Student: This site sets greasy side chains among acidic ones and exposed backbone carbonyls. How can a binder cover the nonpolar part without leaving the polar groups stripped of water and unpartnered? The target is TsaE, a tRNA threonylcarbamoyladenosine biosynthesis protein from a Marinimicrobia bacterium.

Target sequence: MSQVSRIAGQQLPARRNLNGRDAGPGAYINPLSLSKVEQITTSPEETRNLARDFASDLNSGDVLALSGDLGSGKTTFVQGLAVGLDITVNVVSPTFKLVNEFDGRLPLYHLDFYRIESASEVVALGIEHYLFGDGVTVIEWADRYPEVIPDDAIQIHFDVVSETERQITVEKPDLK

Starting binder, 63 residues: MKELILRIIRFLISLVDEATEEFEYEMDRRFGPRAKELRKEGRRMLRLPYWRLRTAERFVEQL

Backbone model:
């Protein structure tokens, strides 16, 4: 297997720190290496706390692509992110607006694809502004239009397990 | 015509990929641990053009 920089003395394997899981040998040959973390929460408050803690790992330019059914916890998760970003305004899903913008430790751009009728419509809204701006972009119903989601977006999926339990799966692509 | 357009887009994507790999290799070689921040900055600068090419590719594939 290829050894790109053993002799250079400064080895910087690109990895996400969520689980510490290695992608295996040949990382430069594999175009994508994912780390996957699953957690179950038992209340909306647990979901908000998980998201608040997750927010400490976020950087300018990060994109979070949220998927899951109605009532699965997507908006609750965004509320927790907002708390972790020191945003003091109430966060609600943009029901009739497609984008809400908030100021915090990092700007938060909250998008919702639920009412959008085509991927072309997403581009026409100027989504580039948010994806490549100075803040964190979080997109509810992102799986409706995967065509416009950057390849390096963090994927977060929400499953309803029971009346009070949600399974939250976070998949982070490796660097590159 | 669709096939020609896709070949051009995919060629451009491959050029961006190659340029990125060469830049990152050179930064690692020259700067060691400091290269991490330079690599992040380089990837950030290329995210938009790469996204435009991938999005165009995906739209043309649907034709």
């Amino acid at each position: 297997m290829s050894q790109v920089s053993r002799i250079a003395g400064q080895q910087l394997p690109a990895r996400r720190n969520l689980n510490g899981r290695d992608a295996g040998p040949g990382a430069y040959i594999n175009p994508l290496s994912l780390s996957k973390v699953e957690q179950i929460t038992t209340s909306p408050e647990e979901t908000r706390n998980l998201a608040r803690d997750f927010a400490s790992d976020l950087n300018s330019g990060d994109v979070l692509a949220l998927s899951g059914d109605l009532g699965s916890g997507k908006t609750t998760f965004v509320q927790g992110l907002a708390v972790g970003l020191d945003i003091t305004v109430n966060v609600v899903s943009p029901t009739f607006k497609l984008v809400n913008e908030f100021d915090g430790r990092l700007p938060l751009y909250h998008l919702d694809f639920y009412r959008i009728e085509s991927a072309s419509e997403v581009v026409a809204l100027g989504i580039e502004h948010y994806l490549f701006g100075d803040g964190v972009t979080v997109i509810e119903w992102a799986d409706r239009y995967p065509e416009v989601i950057p390849d390096d977006a963090i994927q977060i999926h929400f499953d309803v397990v029971s009346e009070t339990e949600r399974q939250i799966t976070v998949e982070k692509p490796d660097l590159k | 015509m669709k096939e020609l357009i896709l070949r051009i887009i995919r060629f451009l994507i491959s050029l961006v990929d190659e340029a990125t790999e060469e830049f990152e290799y050179e930064m690692d070689r020259r700067f060691g641990p400091r290269a991490k921040e330079l690599r992040k900055e380089g990837r950030r600068m290329l995210r938009l053009p790469y996204w435009r090419l991938r999005t165009a590719e995906r739209f043309v594939e649907q034709l």

Tutor: Every structure and binding effect here is computed, not measured. The starting binder works mainly through its second helix. Its W51 lies against target I127, E128, L131, F132, V148 and P150, and its F59 against A119, V123 and E147. Binder R47 pairs with target D152, R52 with E128, and R54 and R58 with D151. That start is our first working design.

Student: Does E24D+R47Q+R58M bring about stronger predicted binding than the start?

Tutor: No, predicted binding weakens greatly, and no reliable complex emerges. Besides their salt bridges, the arginines hydrogen-bond to target backbone, R47 at G61 and L131, R58 at E147 and I149. Glutamine lacks the charge, and methionine can donate no hydrogen bond. These are plausible causes, though E24, which only grazes target K176, changes too.

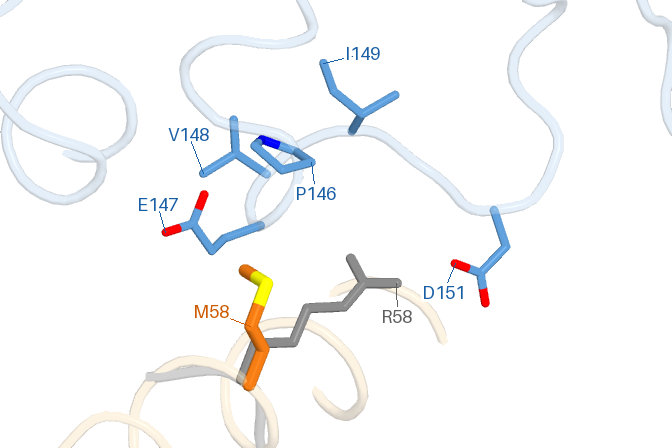
R58M overlaid on the earlier pose near target E147, I149 and D151, with the old side chain gray, the new one orange and target residues blue. Dashes in these pictures mark polar contacts in a single prediction; a bond that most other predictions lack is treated as absent in the text.

Student: Predict the consequence of R52Y for target engagement.

Tutor: Probably weaker engagement. The salt bridge to target E128 becomes a hydrogen bond from tyrosine, and the binder shifts. Binder T55 gains a bond to the E147 backbone, but that apparently cannot replace the charge pairing. We keep R52.

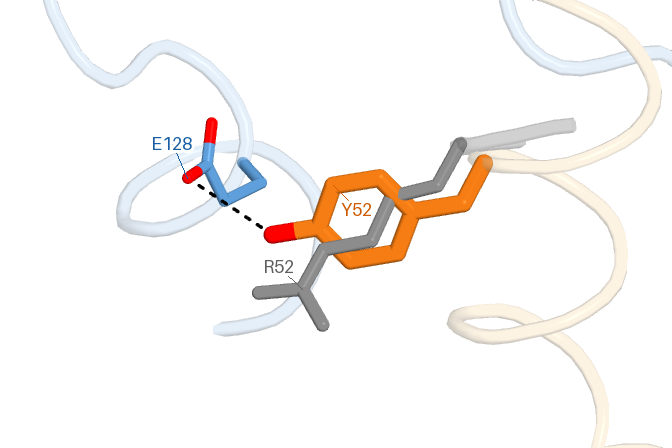
R52Y beside target E128.

Student: Does R44Q compromise binding relative to the working design?

Tutor: No, it is predicted to roughly match it. The arginine only brushes target S60, and the glutamine finds no lasting partner as the pose adjusts, so little seems at stake. The start remains our reference.

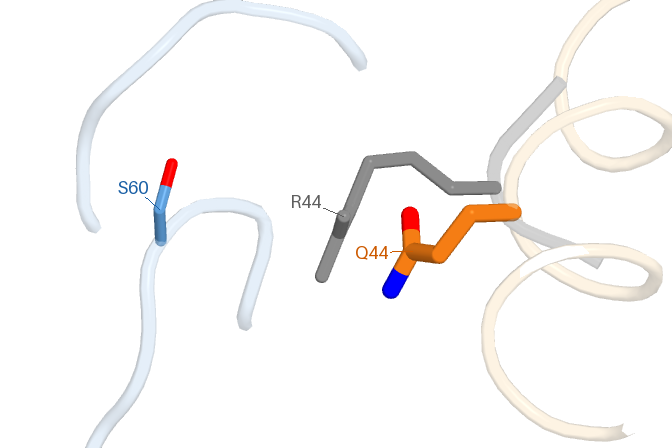
R44Q near target S60.

Student: Is binding expected to get worse or better with R44Q+L48A+T55V?

Tutor: Better, most likely, and this becomes the working design. L48 lies against target E128 and F132, whereas alanine touches only F132. V55 keeps threonine's slight contact with V123, E147 and V148, but without a hydroxyl. Less bulk by the acid, or a greasier residue by the valines, may help the helix settle into its shifted pose. R44Q is neutral alone, but the other two cannot be separated.

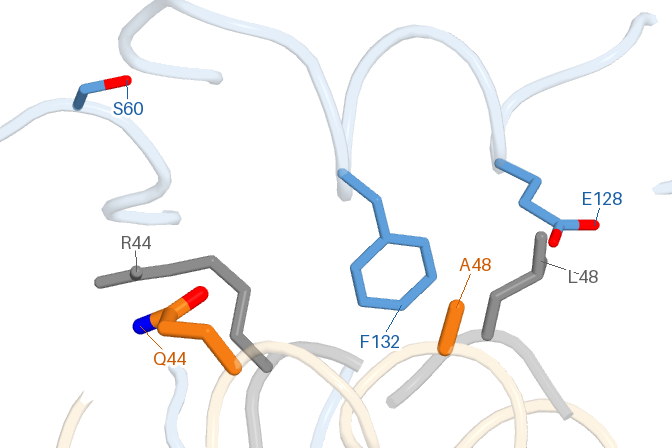
L48A and R44Q with target S60, E128 and F132.

Student: Summarise the binding consequence of S14G+K40F+Y50R+V60L.

Tutor: Enhanced binding is predicted, and all four carry forward. Y50 hardly reaches target D151, while R50 forms a salt bridge with it. F40 makes a light new contact with target S60, and binder R58 adds a hydrogen bond to the P146 backbone. Positions 14 and 60 stay off the target. The added charge pair is an attractive explanation, but is not tested alone.

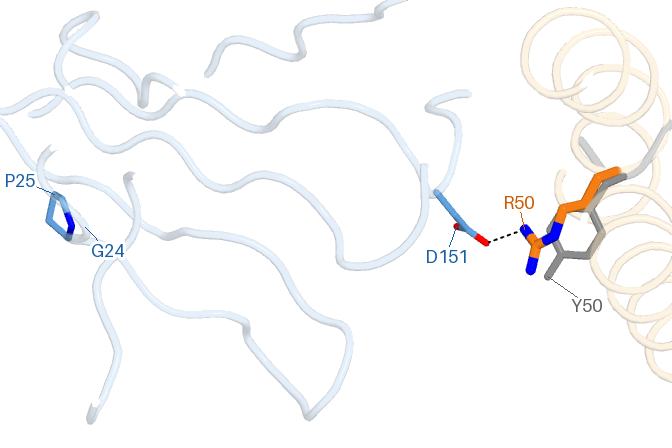
Y50R with target D151, G24 and P25.

Student: Does I8E+E37R give better predicted affinity than the working design has?

Tutor: Yes, better predicted affinity, so we adopt both. Neither old residue holds the target, nor does E8, and R37 just grazes target D134. As the pose shifts, binder F40 meets D134, while Q44 rests against F132 and hydrogen-bonds to its backbone. Swapping an acid for a base near D134 may encourage this seating.

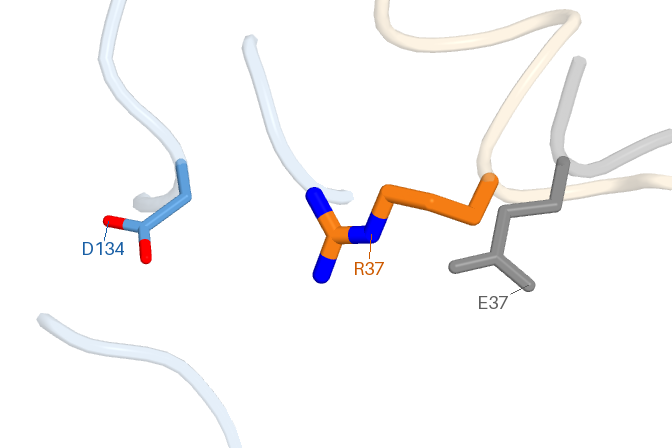
E37R near target D134.

Student: Should R47L+A48F+Q62H bring about stronger binding?

Tutor: No, modelled binding weakens sharply. Leucine keeps the contact with target F132 but forfeits R47's backbone bonds and its salt bridge to D152. F48 reaches E128 as well as F132, while binder R52 loses its pairing with E128, perhaps crowded out. H62 drops glutamine's hydrogen bond to E147. Nonpolar contact seems a poor trade for these polar links.

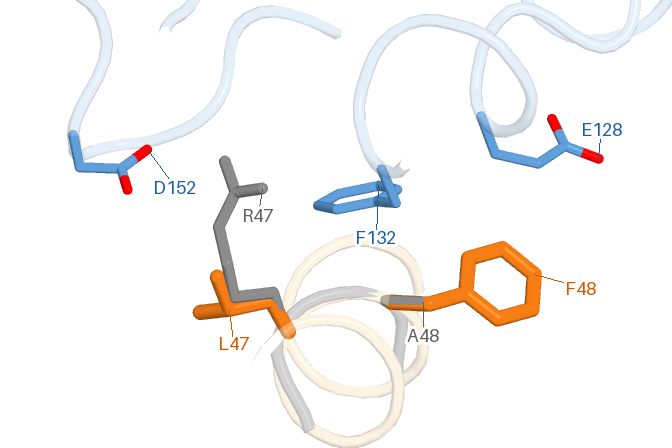
R47L and A48F with target E128, F132 and D152.

Student: What do you predict K36P does to engagement?

Tutor: Probably stronger engagement, and P36 joins the working design. Neither residue has a steady target contact, so contacts do not explain it. Proline restricts the backbone and is often tolerated near a helix's beginning, as here, so it might influence how the second helix sits. The pose does move.

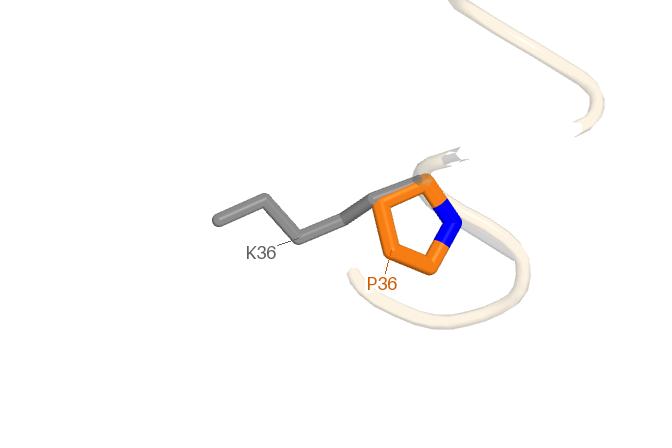
K36P, with no target residue close enough to draw.

Student: Does R34Y+R43Q+R54Y+R58Y compromise binding?

Tutor: Yes, severely, by prediction. Positions 34 and 43 make no lasting target contact, but R54 and R58 both give up salt bridges to target D151. The tyrosines lie against E147, and Y58 hydrogen-bonds to it, without reproducing R58's bonds to the backbone of P146, E147 and I149. Binder F59 and Q62 also lose E147. Neutral rings appear ill suited to this acidic edge.

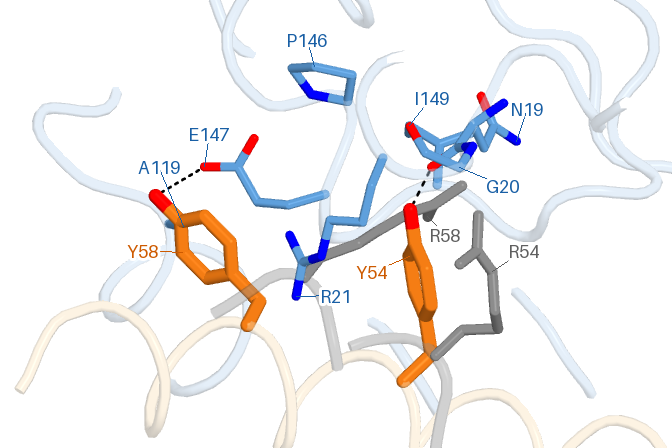
R58Y and R54Y near target P146, E147 and I149.

Student: Would L12R make binding worse or better?

Tutor: Most likely neither. Position 12, in the first helix, stays clear of the target with either side chain. Binder R52 gains some contact with target E128, to no evident benefit, and L12 stays.

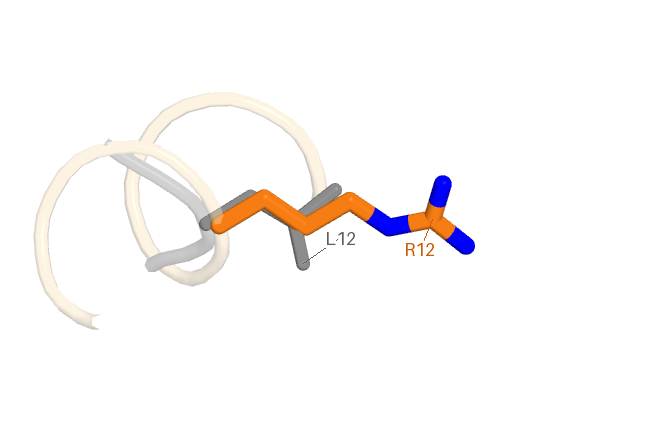
L12R, with no target residue within drawing range.

Student: How would you summarise the consequence of L12R+E41R?

Tutor: Essentially unaltered binding in the prediction, so neither is kept. The pose moves, but neither position engages the target before or after. Extra positive charge seems of little use without a partner in reach.

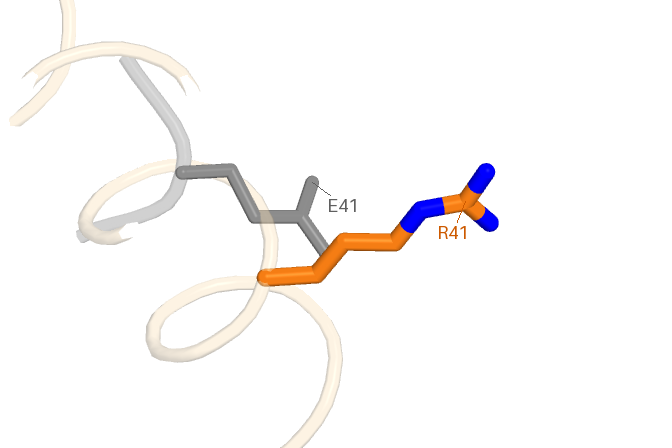
E41R, shown without target residues because none is near enough.

Student: Does D28A+R43K+V55D+F59Y give better expected affinity?

Tutor: No, far poorer expected affinity, with no dependable pose. Positions 28 and 43 are off the interface. V55, however, sits by target V123, E147 and V148, where aspartate would put a charge beside nonpolar groups and another acid. F59 rests against A119, S120 and E147, where a hydroxyl might not fit. I suspect V55D most, on chemistry alone.

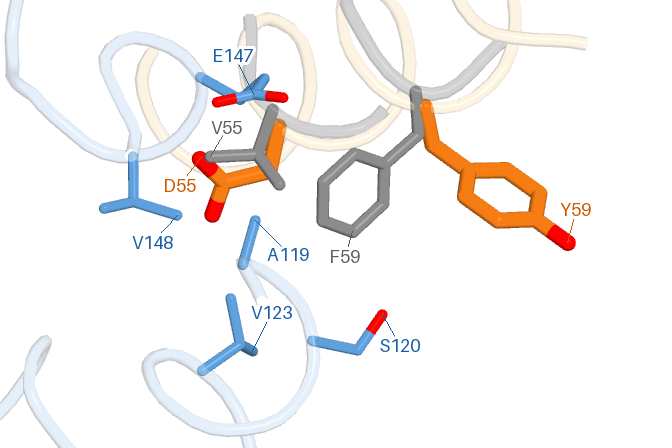
V55D and F59Y overlaid on the earlier pose, with target A119, S120, V123, E147 and V148.

Student: Does D28E+F40I strengthen binding over the working design?

Tutor: No, computed binding falls steeply. F40 by now leans on target S60, a contact isoleucine fails to keep. The binder shifts, and its Q44 abandons F132 and the G133 backbone, bonding to the S60 backbone instead. The ring may help position this end of the helix, although D28E, away from the target, could also contribute.

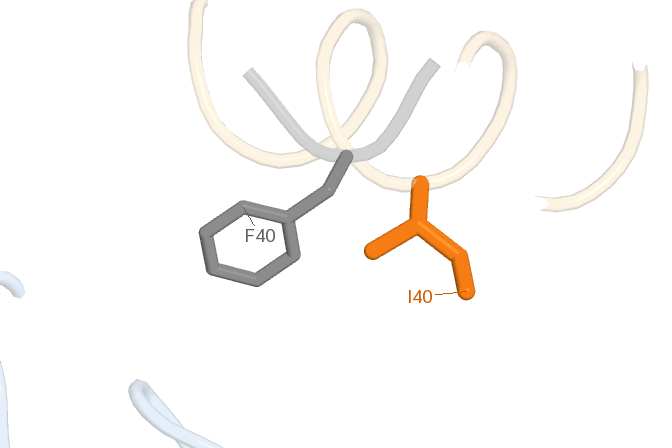
F40I, with no target residue near enough to show.

Student: Predict how E21A+E41R affects engagement.

Tutor: Probably no real change, and the working design stands. Neither glutamate has a stable target partner, nor does either replacement, despite a shift in pose. Again, a more positive binder is not automatically favored.

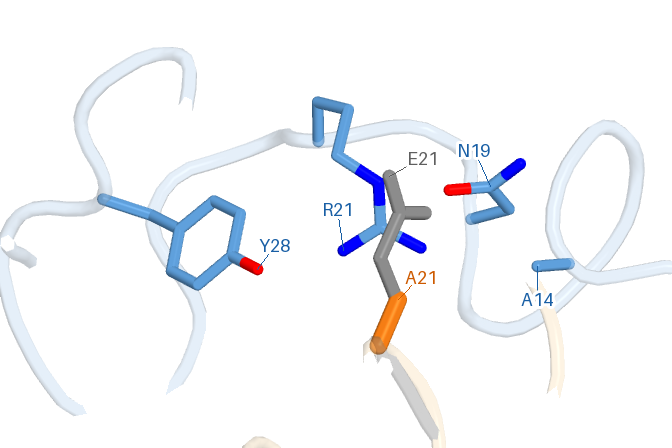
E21A with target A14, N19, R21 and Y28.

Student: Is binding compromised by D28T+G32S+R54E?

Tutor: Yes, heavily, according to the prediction. R54's salt bridge gives way to a glutamate close to target D151, and like charges repel. Binder F40 loses S60 and Q44 loses F132, while the first helix picks up target Q10, L12 and R16. Repulsion is the obvious suspect. Positions 28 and 32 touch no target residue, though they could affect the binder's fold.

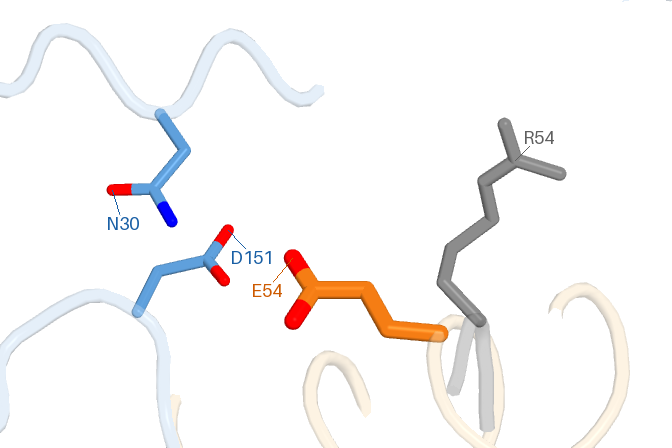
R54E with target D151 and N30.

Student: Can you tell me whether binding gets worse or better with W51F?

Tutor: Worse, most likely. Phenylalanine preserves most of the nonpolar contact, but misses target I127 and has no ring NH for tryptophan's hydrogen bond to the V148 backbone. Binder Q44 also loses its bond to G133 as the pose shifts. This lone substitution suggests that the indole's reach, its donor, or both matter, so W51 stays.

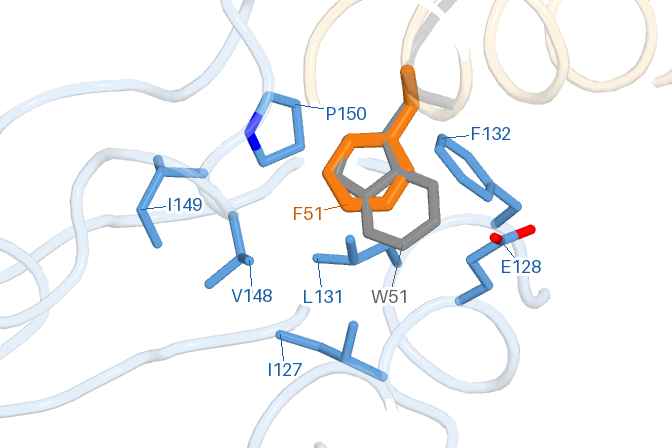
W51F among target I127, L131, F132, V148 and P150.

Student: Summarise the binding consequence of G32N+Q44Y+R47N.

Tutor: Greatly reduced predicted binding, with no trustworthy pose to inspect. G32 lies in the binder's loop, off the target. Tyrosine replaces the Q44 amide that bonds to the backbone of target F132 and G133. Asparagine is uncharged and probably too short to span G61, L131 and D152 as R47 does. Any of the three could contribute.

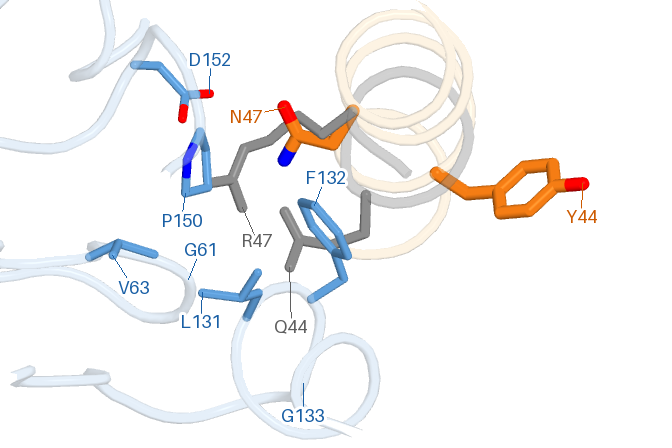
R47N and Q44Y overlaid on the earlier pose, with target G61, L131, F132, G133 and D152.

Student: Does E24F+R29K+R34L+R58S give better modelled affinity than the working design has?

Tutor: No, much poorer modelled affinity. Only position 58 engages the target directly. Serine still touches E147, but loses arginine's backbone bonds and its salt bridge to D151. In the shifted pose, binder Q44 also lets go of F132 and G133. Losing R58 is the likeliest cause, though it is not isolated.

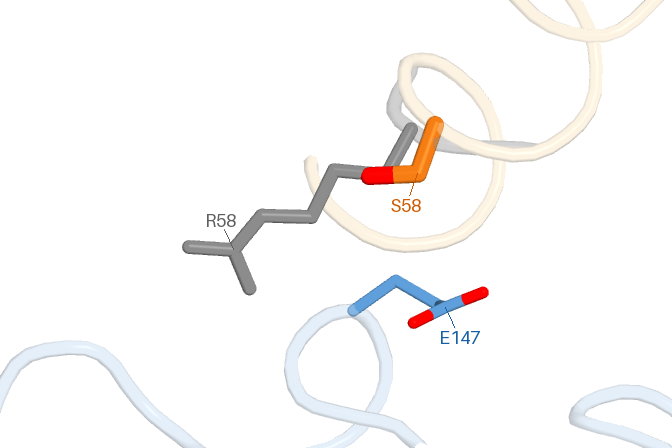
R58S beside target E147.

Student: Which design comes out best overall?

Tutor: The one from the K36P round, which also carries I8E, S14G, E37R, K40F, R44Q, L48A, Y50R, T55V and V60L. It is predicted to bind far better than the start, with a confidently modelled interface.

Final sequence: MKELILREIRFLIGLVDEATEEFEYEMDRRFGPRAPRLRFEGRQMLRAPRWRLRVAERFLEQL

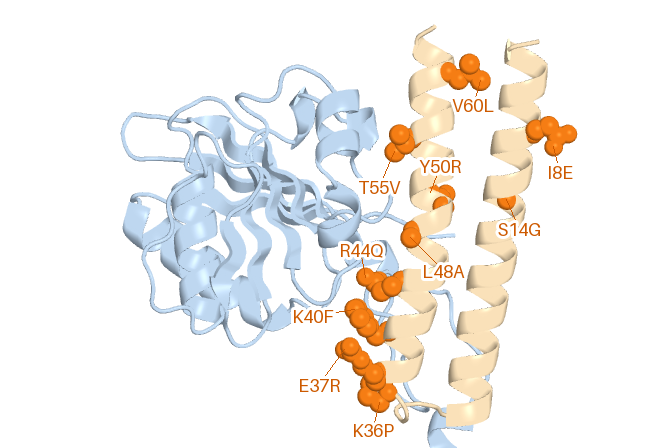
The final complex, with the target pale blue, the binder pale orange and side chains that differ from the start as orange spheres.

Student: So what does this target want from a binder?

Tutor: The predictions favor a helix with tryptophan at 51, covering the target's nonpolar patch and bonding to the V148 backbone. Around it they favor arginines with specific partners: binder R47 for target D152, R52 for E128, and R50, R54 and R58 for D151. R47 and R58 also satisfy backbone carbonyls. Every variant replacing R47, R54 or R58 fares far worse, though always with other substitutions present.

The favored design supports these with aromatic F40 by target S60 and F59 by A119, amides Q44 by F132 and Q62 by E147, small nonpolar A48 and V55, and P36 off the interface. Only W51, R52 and P36 are backed by single substitutions.

The predictions argue against acids at 54 or 55, bulk at 48, a smaller ring at 51, and neutral replacements for the anchoring arginines. Positive charge placed where it meets no target partner offers no dependable predicted gain.